Engineer: The target is a GCN5-related N-acetyltransferase from Pseudomonadota.

Target sequence: MLGALLEPLKGEGVCLRPFVSADAEAFVGAARESARSVGRWMSWCHEDFSVDEARAWFAICAAELAAGSAVELGIFAADGDEVLGGIGLNHLIVEHKLCNLGYWVRASRQREGVATRAVRTLARFGFAELGLMRIEIVVAEGNLSSAGVARKAGALCEGLIRNRLVVGGVSVPAWMFSMVPEAFGPPQ

Starting binder: MDDGRDISLADLAEIVDKFQEARRRFRRSKDSEASRRLQKRAKRFLRKIRNSPEARKFRSRMSGQSIN

Computed backbone of the complex, before any changes:
Amino acid sequence: MLGALLEPLKGEGVCLRPFVSADAEAFVGAARESARSVGRWMSWCHEDFSVDEARAWFAICAAELAAGSAVELGIFAADGDEVLGGIGLNHLIVEHKLCNLGYWVRASRQREGVATRAVRTLARFGFAELGLMRIEIVVAEGNLSSAGVARKAGALCEGLIRNRLVVGGVSVPAWMFSMVPEAFGPPQ
Amino acid sequence: MDDGRDISLADLAEIVDKFQEARRRFRRSKDSEASRRLQKRAKRFLRKIRNSPEARKFRSRMSGQSIN
Repeated sequence: MLGALLEPLKGEGVCLRPFVSADAEAFVGAARESARSVGRWMSWCHEDFSVDEARAWFAICAAELAAGSAVELGIFAADGDEVLGGIGLNHLIVEHKLCNLGYWVRASRQREGVATRAVRTLARFGFAELGLMRIEIVVAEGNLSSAGVARKAGALCEGLIRNRLVVGGVSVPAWMFSMVPEAFGPPQ
Repeated sequence: MDDGRDISLADLAEIVDKFQEARRRFRRSKDSEASRRLQKRAKRFLRKIRNSPEARKFRSRMSGQSIN
């Protein structure tokens, strides 16, 4: 598991790699500009997000990757070092070969297919290299943009789960989407 | 020696380079013993985070459990 991510994951015009210290200011810029979009759903994403918070997050990401407990990566432009967002496989249940997949894209780069391409790229890695059999994407009811990404990435909507997420201090329903390896997916 | 205090966000920010440098060495060497030592160190660090209320809450907010 630890050596599974020796190189950046490249595909479909995006580059997925661990954040490093040098990315901290760019991450802060991406987070702060996204307070009104991403921040609607993710409380960490606010206009006062700091460099220290970015560095703290990067330390956690590095430790989780080293421990084999999560794969938390930055989404970068394929031809540069622009931070486009974040994506990760987390809450791994190794015995059952499943995990959660979460993502966000900075406000100025939304509606360009970035999230969809990143999801496809990371899911492929999860199935081929981590041996996962199921990846879950949980989308708060009303987050139409994220649900659209899940659908376009090929996830199957399995249903609405009551009181599955807390958004803004309030328990809300969420859609359960899932991805499985192609050999185990629905027939053509 | 552990001083027994909780890990703050500032503490987390200060050690990021240490973990990233260790991972970089693993990539170059592919030494299985070095990999196991890094893994053990990372697990100990993550336990400290779980046991520190501020750090635990921060990790939960960032991990994307409630995204989408």

Analyst: Every structure and effect on binding here comes from computation, not experiment.

Engineer: The first step gives the binder isoleucine in place of Gln39 in helix 2 and valine in place of Met62 in helix 3. What happens?

Analyst: Predicted affinity decreases sharply. Met62 lies against the target's aromatic Trp44, Phe49 and Trp57, whereas the shorter valine reaches only Trp57. Isoleucine loses Gln39's hydrogen bond to the backbone of target Ala67, and the binder shifts. Either loss could matter, and neither mutation is kept.

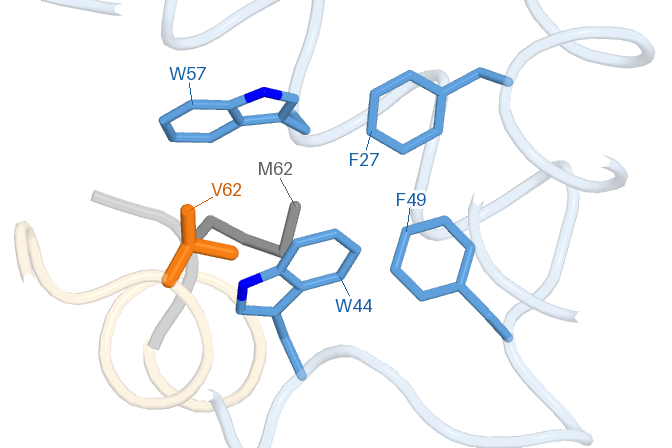
Valine (orange) in place of Met62 (gray), with target Phe27, Trp44, Phe49 and Trp57 in blue. In every panel, a dashed line is a polar contact in that particular model; some don't hold up in repeat predictions, and the text doesn't count them.

Engineer: What about serine in place of Leu9 and glutamine in place of Arg27, both in helix 1?

Analyst: That pair is expected to hurt. Leu9 only grazes the target, but Arg27 hydrogen-bonds to the backbone of target Leu6 and forms a salt bridge with Glu7. Neither replacement makes a lasting contact, and the starting design remains the current lead.

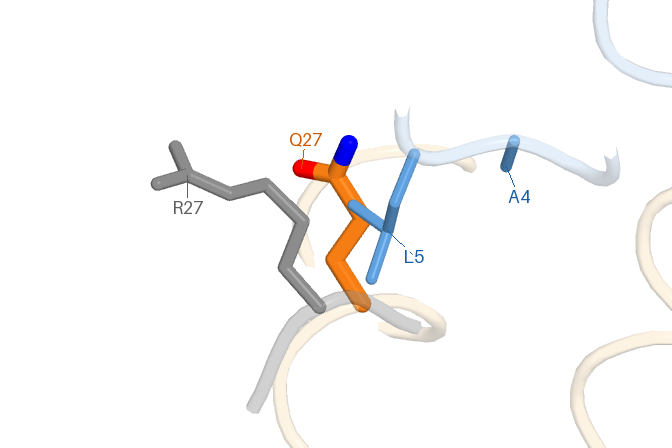
Glutamine in place of Arg27 near target Ala4 and Leu5, with the old binder overlaid on the new pose.

Engineer: And alanine in place of Val16 in helix 1, with valine in place of Phe58 in helix 3?

Analyst: Predicted binding is much weaker. Both side chains shrink, with position 16 losing target Arg55 and position 58 losing target Glu53. The salt bridge from binder Asp17 to Arg55 also disappears. Thinner packing on both helices is a plausible cause.

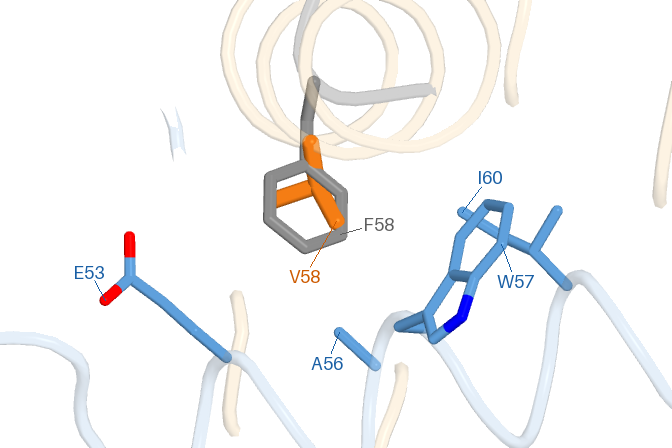
Valine in place of binder Phe58, beside target Glu53, Ala56, Trp57 and Ile60.

Engineer: Next is valine in place of Leu9 and phenylalanine in place of Val16.

Analyst: Predicted affinity increases, and this becomes the current lead. The phenylalanine keeps target Phe58 and Ala59 and, while giving up Arg55, extends to Val20 and Ser21. Val9 settles against target Asp52 and Glu53, where leucine made little contact. The broad ring may cover this largely nonpolar patch better, though either mutation could be responsible.

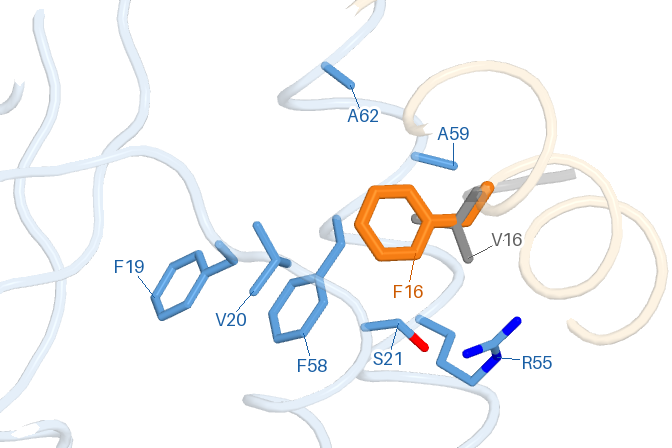
Phenylalanine in place of Val16, among target residues including Val20, Ser21, Phe58 and Ala59.

Engineer: On that background, how do valine in place of Arg27 and alanine in place of Leu38 in helix 2 fare?

Analyst: The variant is predicted to bind worse. Valine's side chain cannot reproduce arginine's hydrogen bond to the backbone of target Leu6, and alanine hardly reaches target Ala66, which Leu38 rests against.

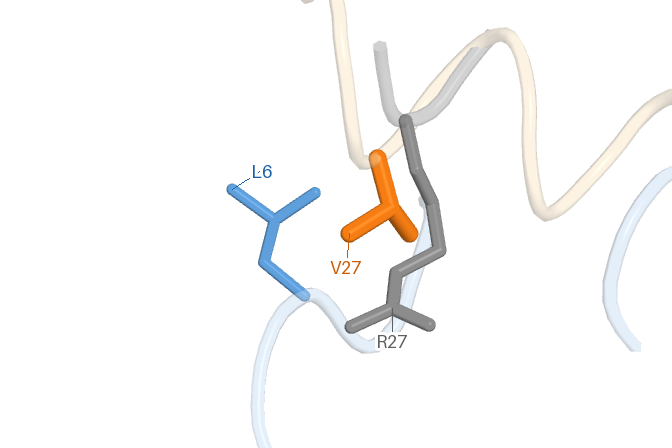
Valine in place of Arg27, beside target Leu6.

Engineer: Suppose helix 1 gets aspartate in place of Ala10 and lysine in place of Arg27.

Analyst: Predicted binding is weaker. Lysine preserves the positive charge but not the hydrogen bond to target Leu6. The aspartate also brings a negative charge close to target Asp52, so repulsion may contribute.

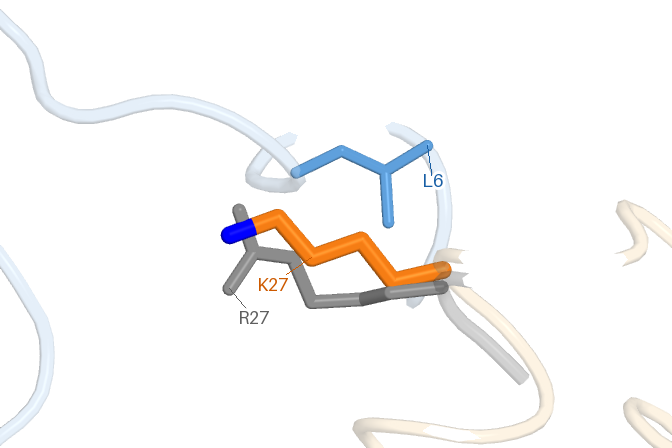
Lysine in place of Arg27, beside target Leu6.

Engineer: The next step combines methionine in place of Leu12, arginine in place of Ser35, lysine in place of Arg59 and arginine in place of Gln65.

Analyst: Together they are expected to help, and all four enter the current lead. Met12 in helix 1 keeps target Ala56 and adds Ile60. Arg65, in the binder's tail, lies against target His91 and hydrogen-bonds to it, where glutamine only brushed Met42. Lys59 in helix 3 preserves the salt bridge to target Glu64, and Arg35 has no stable partner. No single mutation can take the credit. Binder Arg27 loses its hydrogen bond to Leu6, so that bond appears dispensable here.

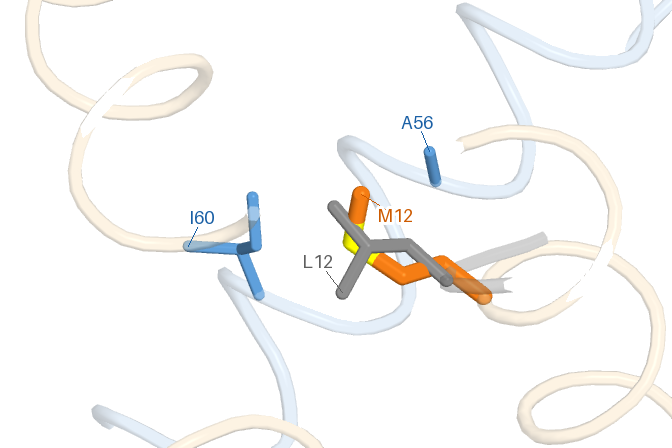
Methionine in place of Leu12, with target Ala56 and Ile60.

Engineer: From there, what do tyrosine in place of Met62 and histidine in place of Arg65 do?

Analyst: Predicted affinity decreases. In the current lead, Met62 nestles among target Phe27, Trp44, Phe49 and Trp57, with a backbone hydrogen bond to Trp44. Tyrosine retains only the packing against the tryptophans, perhaps because a rigid ring cannot bend into the cluster as methionine can. Histidine also loses Arg65's hold on target His91.

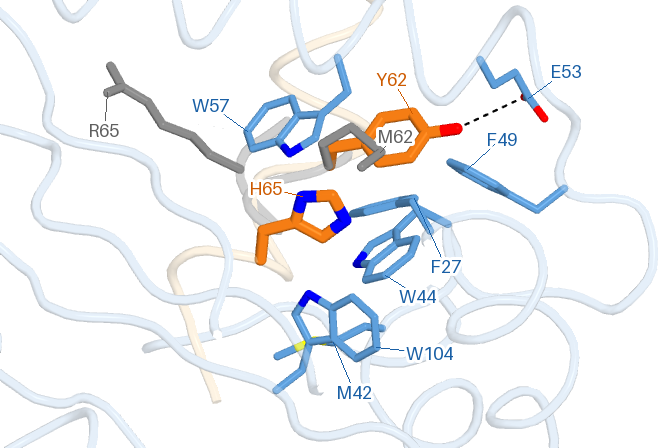
Tyrosine in place of Met62 and histidine in place of Arg65, with target residues including Phe27, Met42, Trp44, Phe49 and Trp57.

Engineer: Consider leucine in place of Phe16, threonine in place of Gln20, glycine in place of Ala55 and proline in place of Met62.

Analyst: This is predicted to bind far worse. Leu16 loses target Val20, Thr20 scarcely reaches it, and Gly55 only skims target Ile60. Proline gives up target Phe27, Phe49 and the hydrogen bond to Trp44. The binder also moves, and since glycine and proline tend to destabilize helices, helix 3 itself may suffer.

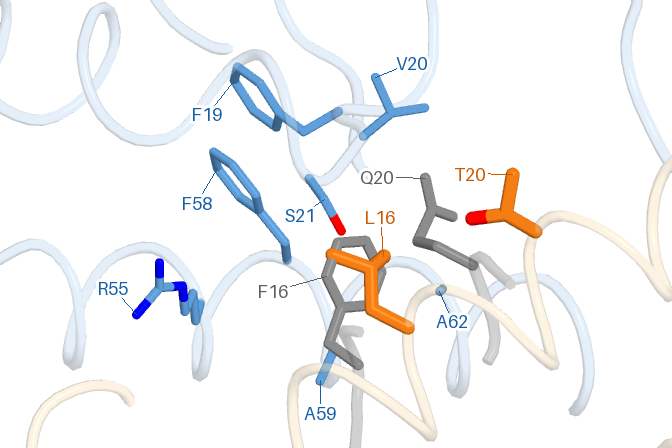
Leucine in place of Phe16 and threonine in place of Gln20, near target Val20, Ser21, Phe58 and Ala59.

Engineer: How about tryptophan in place of Leu46 in helix 2, with isoleucine in place of Met62?

Analyst: Predicted affinity decreases greatly. Tryptophan keeps target Ala62 and Ala63 and adds Ala66, while isoleucine loses only Phe27 from the target's aromatic cluster. Such modest changes don't explain so large a drop, though bulk at 46 or branching at 62 may fit poorly.

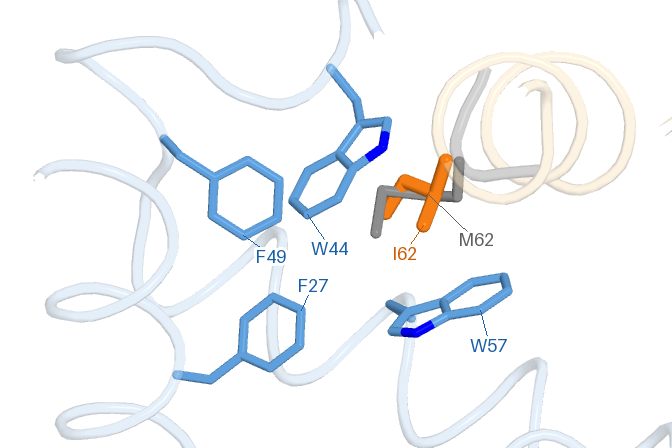
Isoleucine in place of Met62, with target Phe27, Trp44, Phe49 and Trp57.

Engineer: What follows from threonine in place of Val9, leucine in place of Met12, phenylalanine in place of Ala13 and aspartate in place of Arg50?

Analyst: Weaker predicted binding. None of the new residues holds a contact, so the start of helix 1 lets go of target Asp52, Glu53, Arg55, Ala56 and Ile60. The binder repositions, and its Phe16 loses most of its partners. One possibility is that a large ring cannot fit where Ala13 sits against the target.

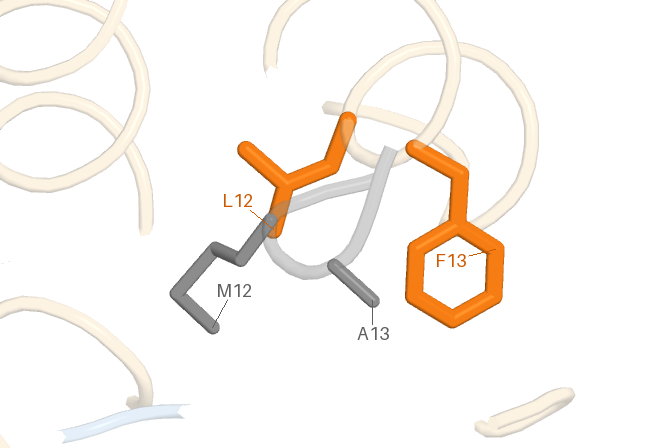
Leucine in place of Met12 and phenylalanine in place of Ala13, with the old binder overlaid on the new pose and no target residue near enough to draw.

Engineer: Now take lysine in place of Met12, isoleucine in place of Gln20, valine in place of Leu46 and valine in place of Ala55.

Analyst: These are expected to hurt badly. The variant cannot be placed reliably on the target, so its contacts are unknown. The old residues all meet nonpolar target side chains, including Val20, Ala56, Ile60 and Ala63. Lysine's charge may be unwelcome there, and beta-branched valine and isoleucine are less suited to helices, but this is conjecture.

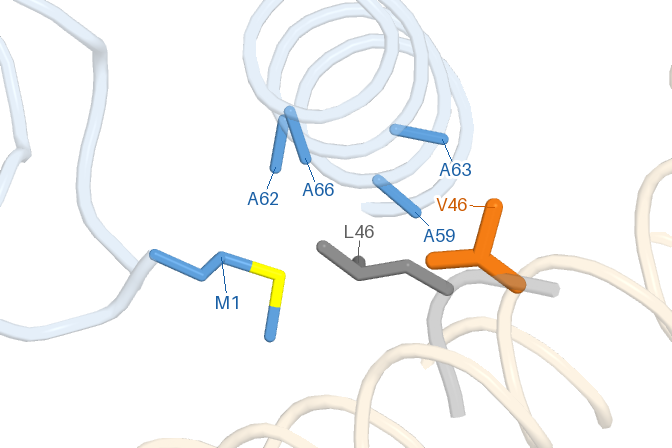
Valine in place of Leu46, overlaid on the earlier design's pose, with target Met1, Ala59, Ala62, Ala63 and Ala66.

Engineer: And valine in place of Ala55 alongside isoleucine in place of Lys59?

Analyst: Predicted binding is far weaker. Isoleucine still touches target Ile60 but, being uncharged, forfeits the salt bridge to Glu64. Valine, although larger than alanine, loses position 55's contact with Ile60. Helix 3 may need the charge, the small side chain or both.

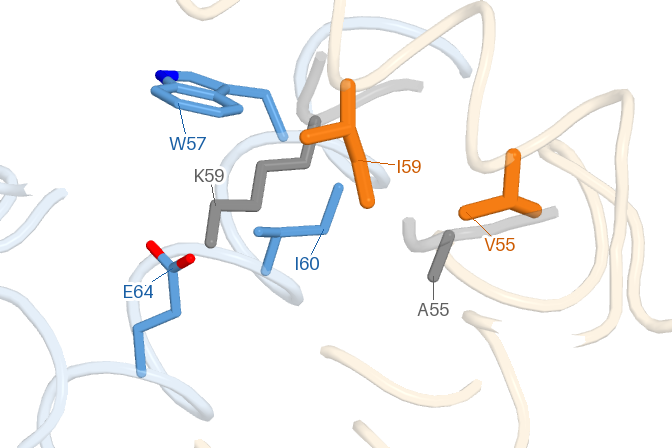
Isoleucine in place of Lys59 and valine in place of Ala55, with target Trp57, Ile60 and Glu64.

Engineer: What about leucine in place of Phe16, histidine in place of Phe26, serine in place of Ala42 and arginine in place of Lys43?

Analyst: Predicted affinity is essentially unchanged, so the current lead stays. Leu16 trades target Val20 for Arg55. The other positions leave the target's Met1, Leu2 and Gly3, but as the binder shifts, its Arg23 and Arg27 hydrogen-bond to the backbone of target Leu5 and Leu6. Gains may offset losses, and leucine seems tolerable at 16 in this setting.

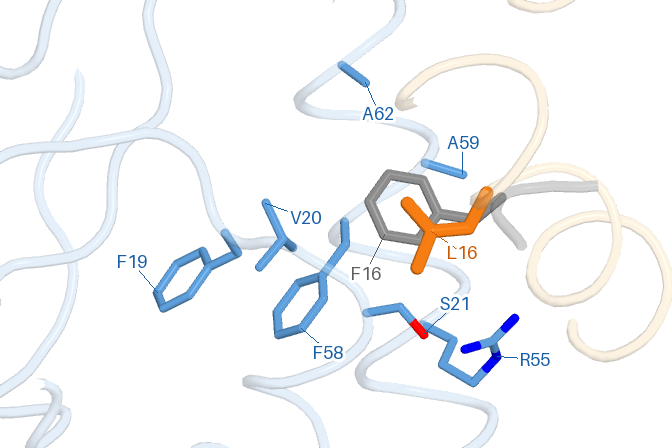
Leucine in place of Phe16, near target Val20, Ser21, Arg55, Phe58 and Ala59.

Engineer: How does histidine in place of Phe16 do with valine in place of Ala55?

Analyst: That design is predicted to bind much worse. Histidine keeps phenylalanine's partners and even hydrogen-bonds to target Ser21, but Val55 hardly meets target Ile60. The binder moves, and its Asp17 loses the salt bridge to target Arg55. A polar ring may suit this patch less well. Every variant with Val55 also fares very poorly, although that mutation never appears alone.

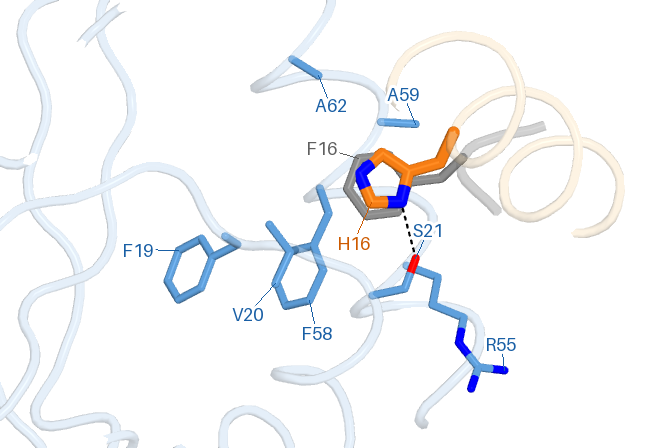
Histidine in place of Phe16, near target Val20, Ser21, Phe58 and Ala59.

Engineer: Then phenylalanine in place of Leu38 and valine in place of Arg65?

Analyst: Predicted affinity decreases. Position 38 has little contact before or after. The clearer change is in the tail, where short, nonpolar valine loses both the packing and the hydrogen bond with target His91.

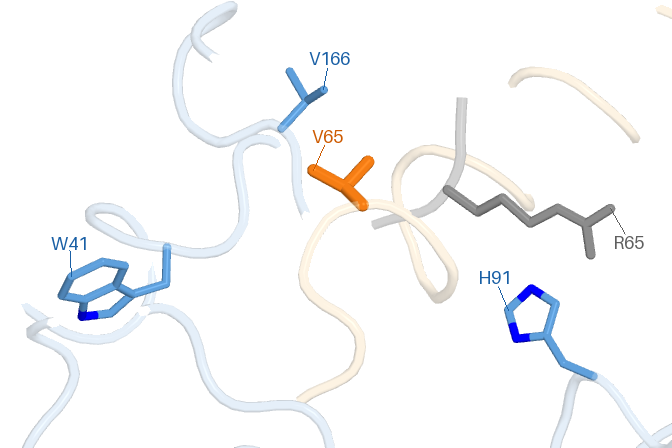
Valine in place of Arg65, with target Trp41, His91 and Val166.

Engineer: And isoleucine in place of Leu38 with phenylalanine in place of Leu46?

Analyst: The pair is expected to hurt. Isoleucine gives up only a glancing touch on target Leu2, while phenylalanine keeps target Ala62 and Ala63 and adds Ala66. The contacts don't account for the result, but as with tryptophan at 46, wider contact comes with no predicted gain.

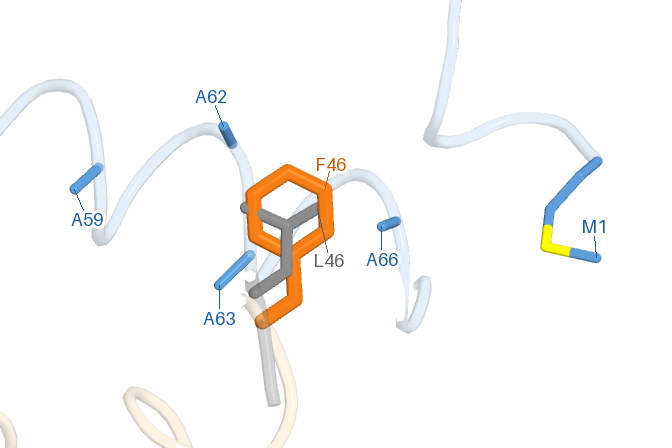
Phenylalanine in place of Leu46, with target Met1, Ala59, Ala62, Ala63 and Ala66.

Engineer: Which design comes out best overall?

Analyst: The one carrying Val9, Met12, Phe16, Arg35, Lys59 and Arg65. It is predicted to bind better than the start, and its interface is modelled with confidence.

Its sequence: MDDGRDISVADMAEIFDKFQEARRRFRRSKDSEARRRLQKRAKRFLRKIRNSPEARKFKSRMSGRSIN

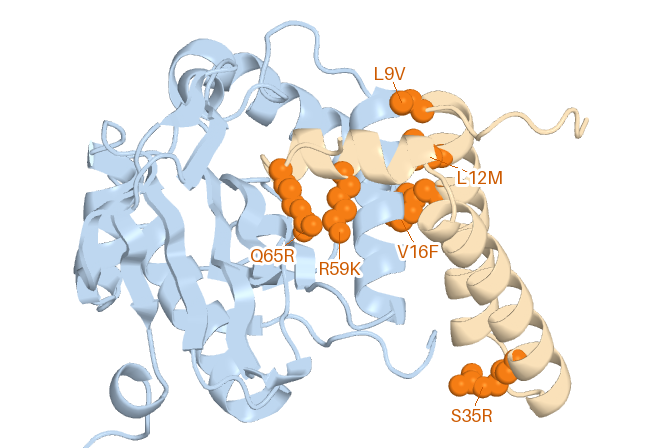
The whole complex, with the target pale blue, the binder pale orange and side chains that differ from the start as orange spheres.

Engineer: So what does this target want from a binder?

Analyst: The predictions favor nonpolar cover for the target helix around Ala56, Ile60 and Ala63, supplied by binder Met12, Phe16, Leu46, Ile49, Ala55 and Phe58, with compact Val9 and Ala13 near target Asp52. Position 16 suits a sizeable hydrophobic residue, and flexible methionine at 62 fits the target's aromatic cluster best among the residues tried. Around that core, they favor binder Asp17 opposite target Arg55, a positive charge at 59 for target Glu64, and a long hydrogen-bonding side chain at 65 for target His91.

They argue against replacing binder Met62, shrinking Phe58, enlarging Ala13 or Ala55, putting an aromatic ring at 46, or bringing an acid close to target Asp52. Because every mutation comes with others, each of these preferences is an inference.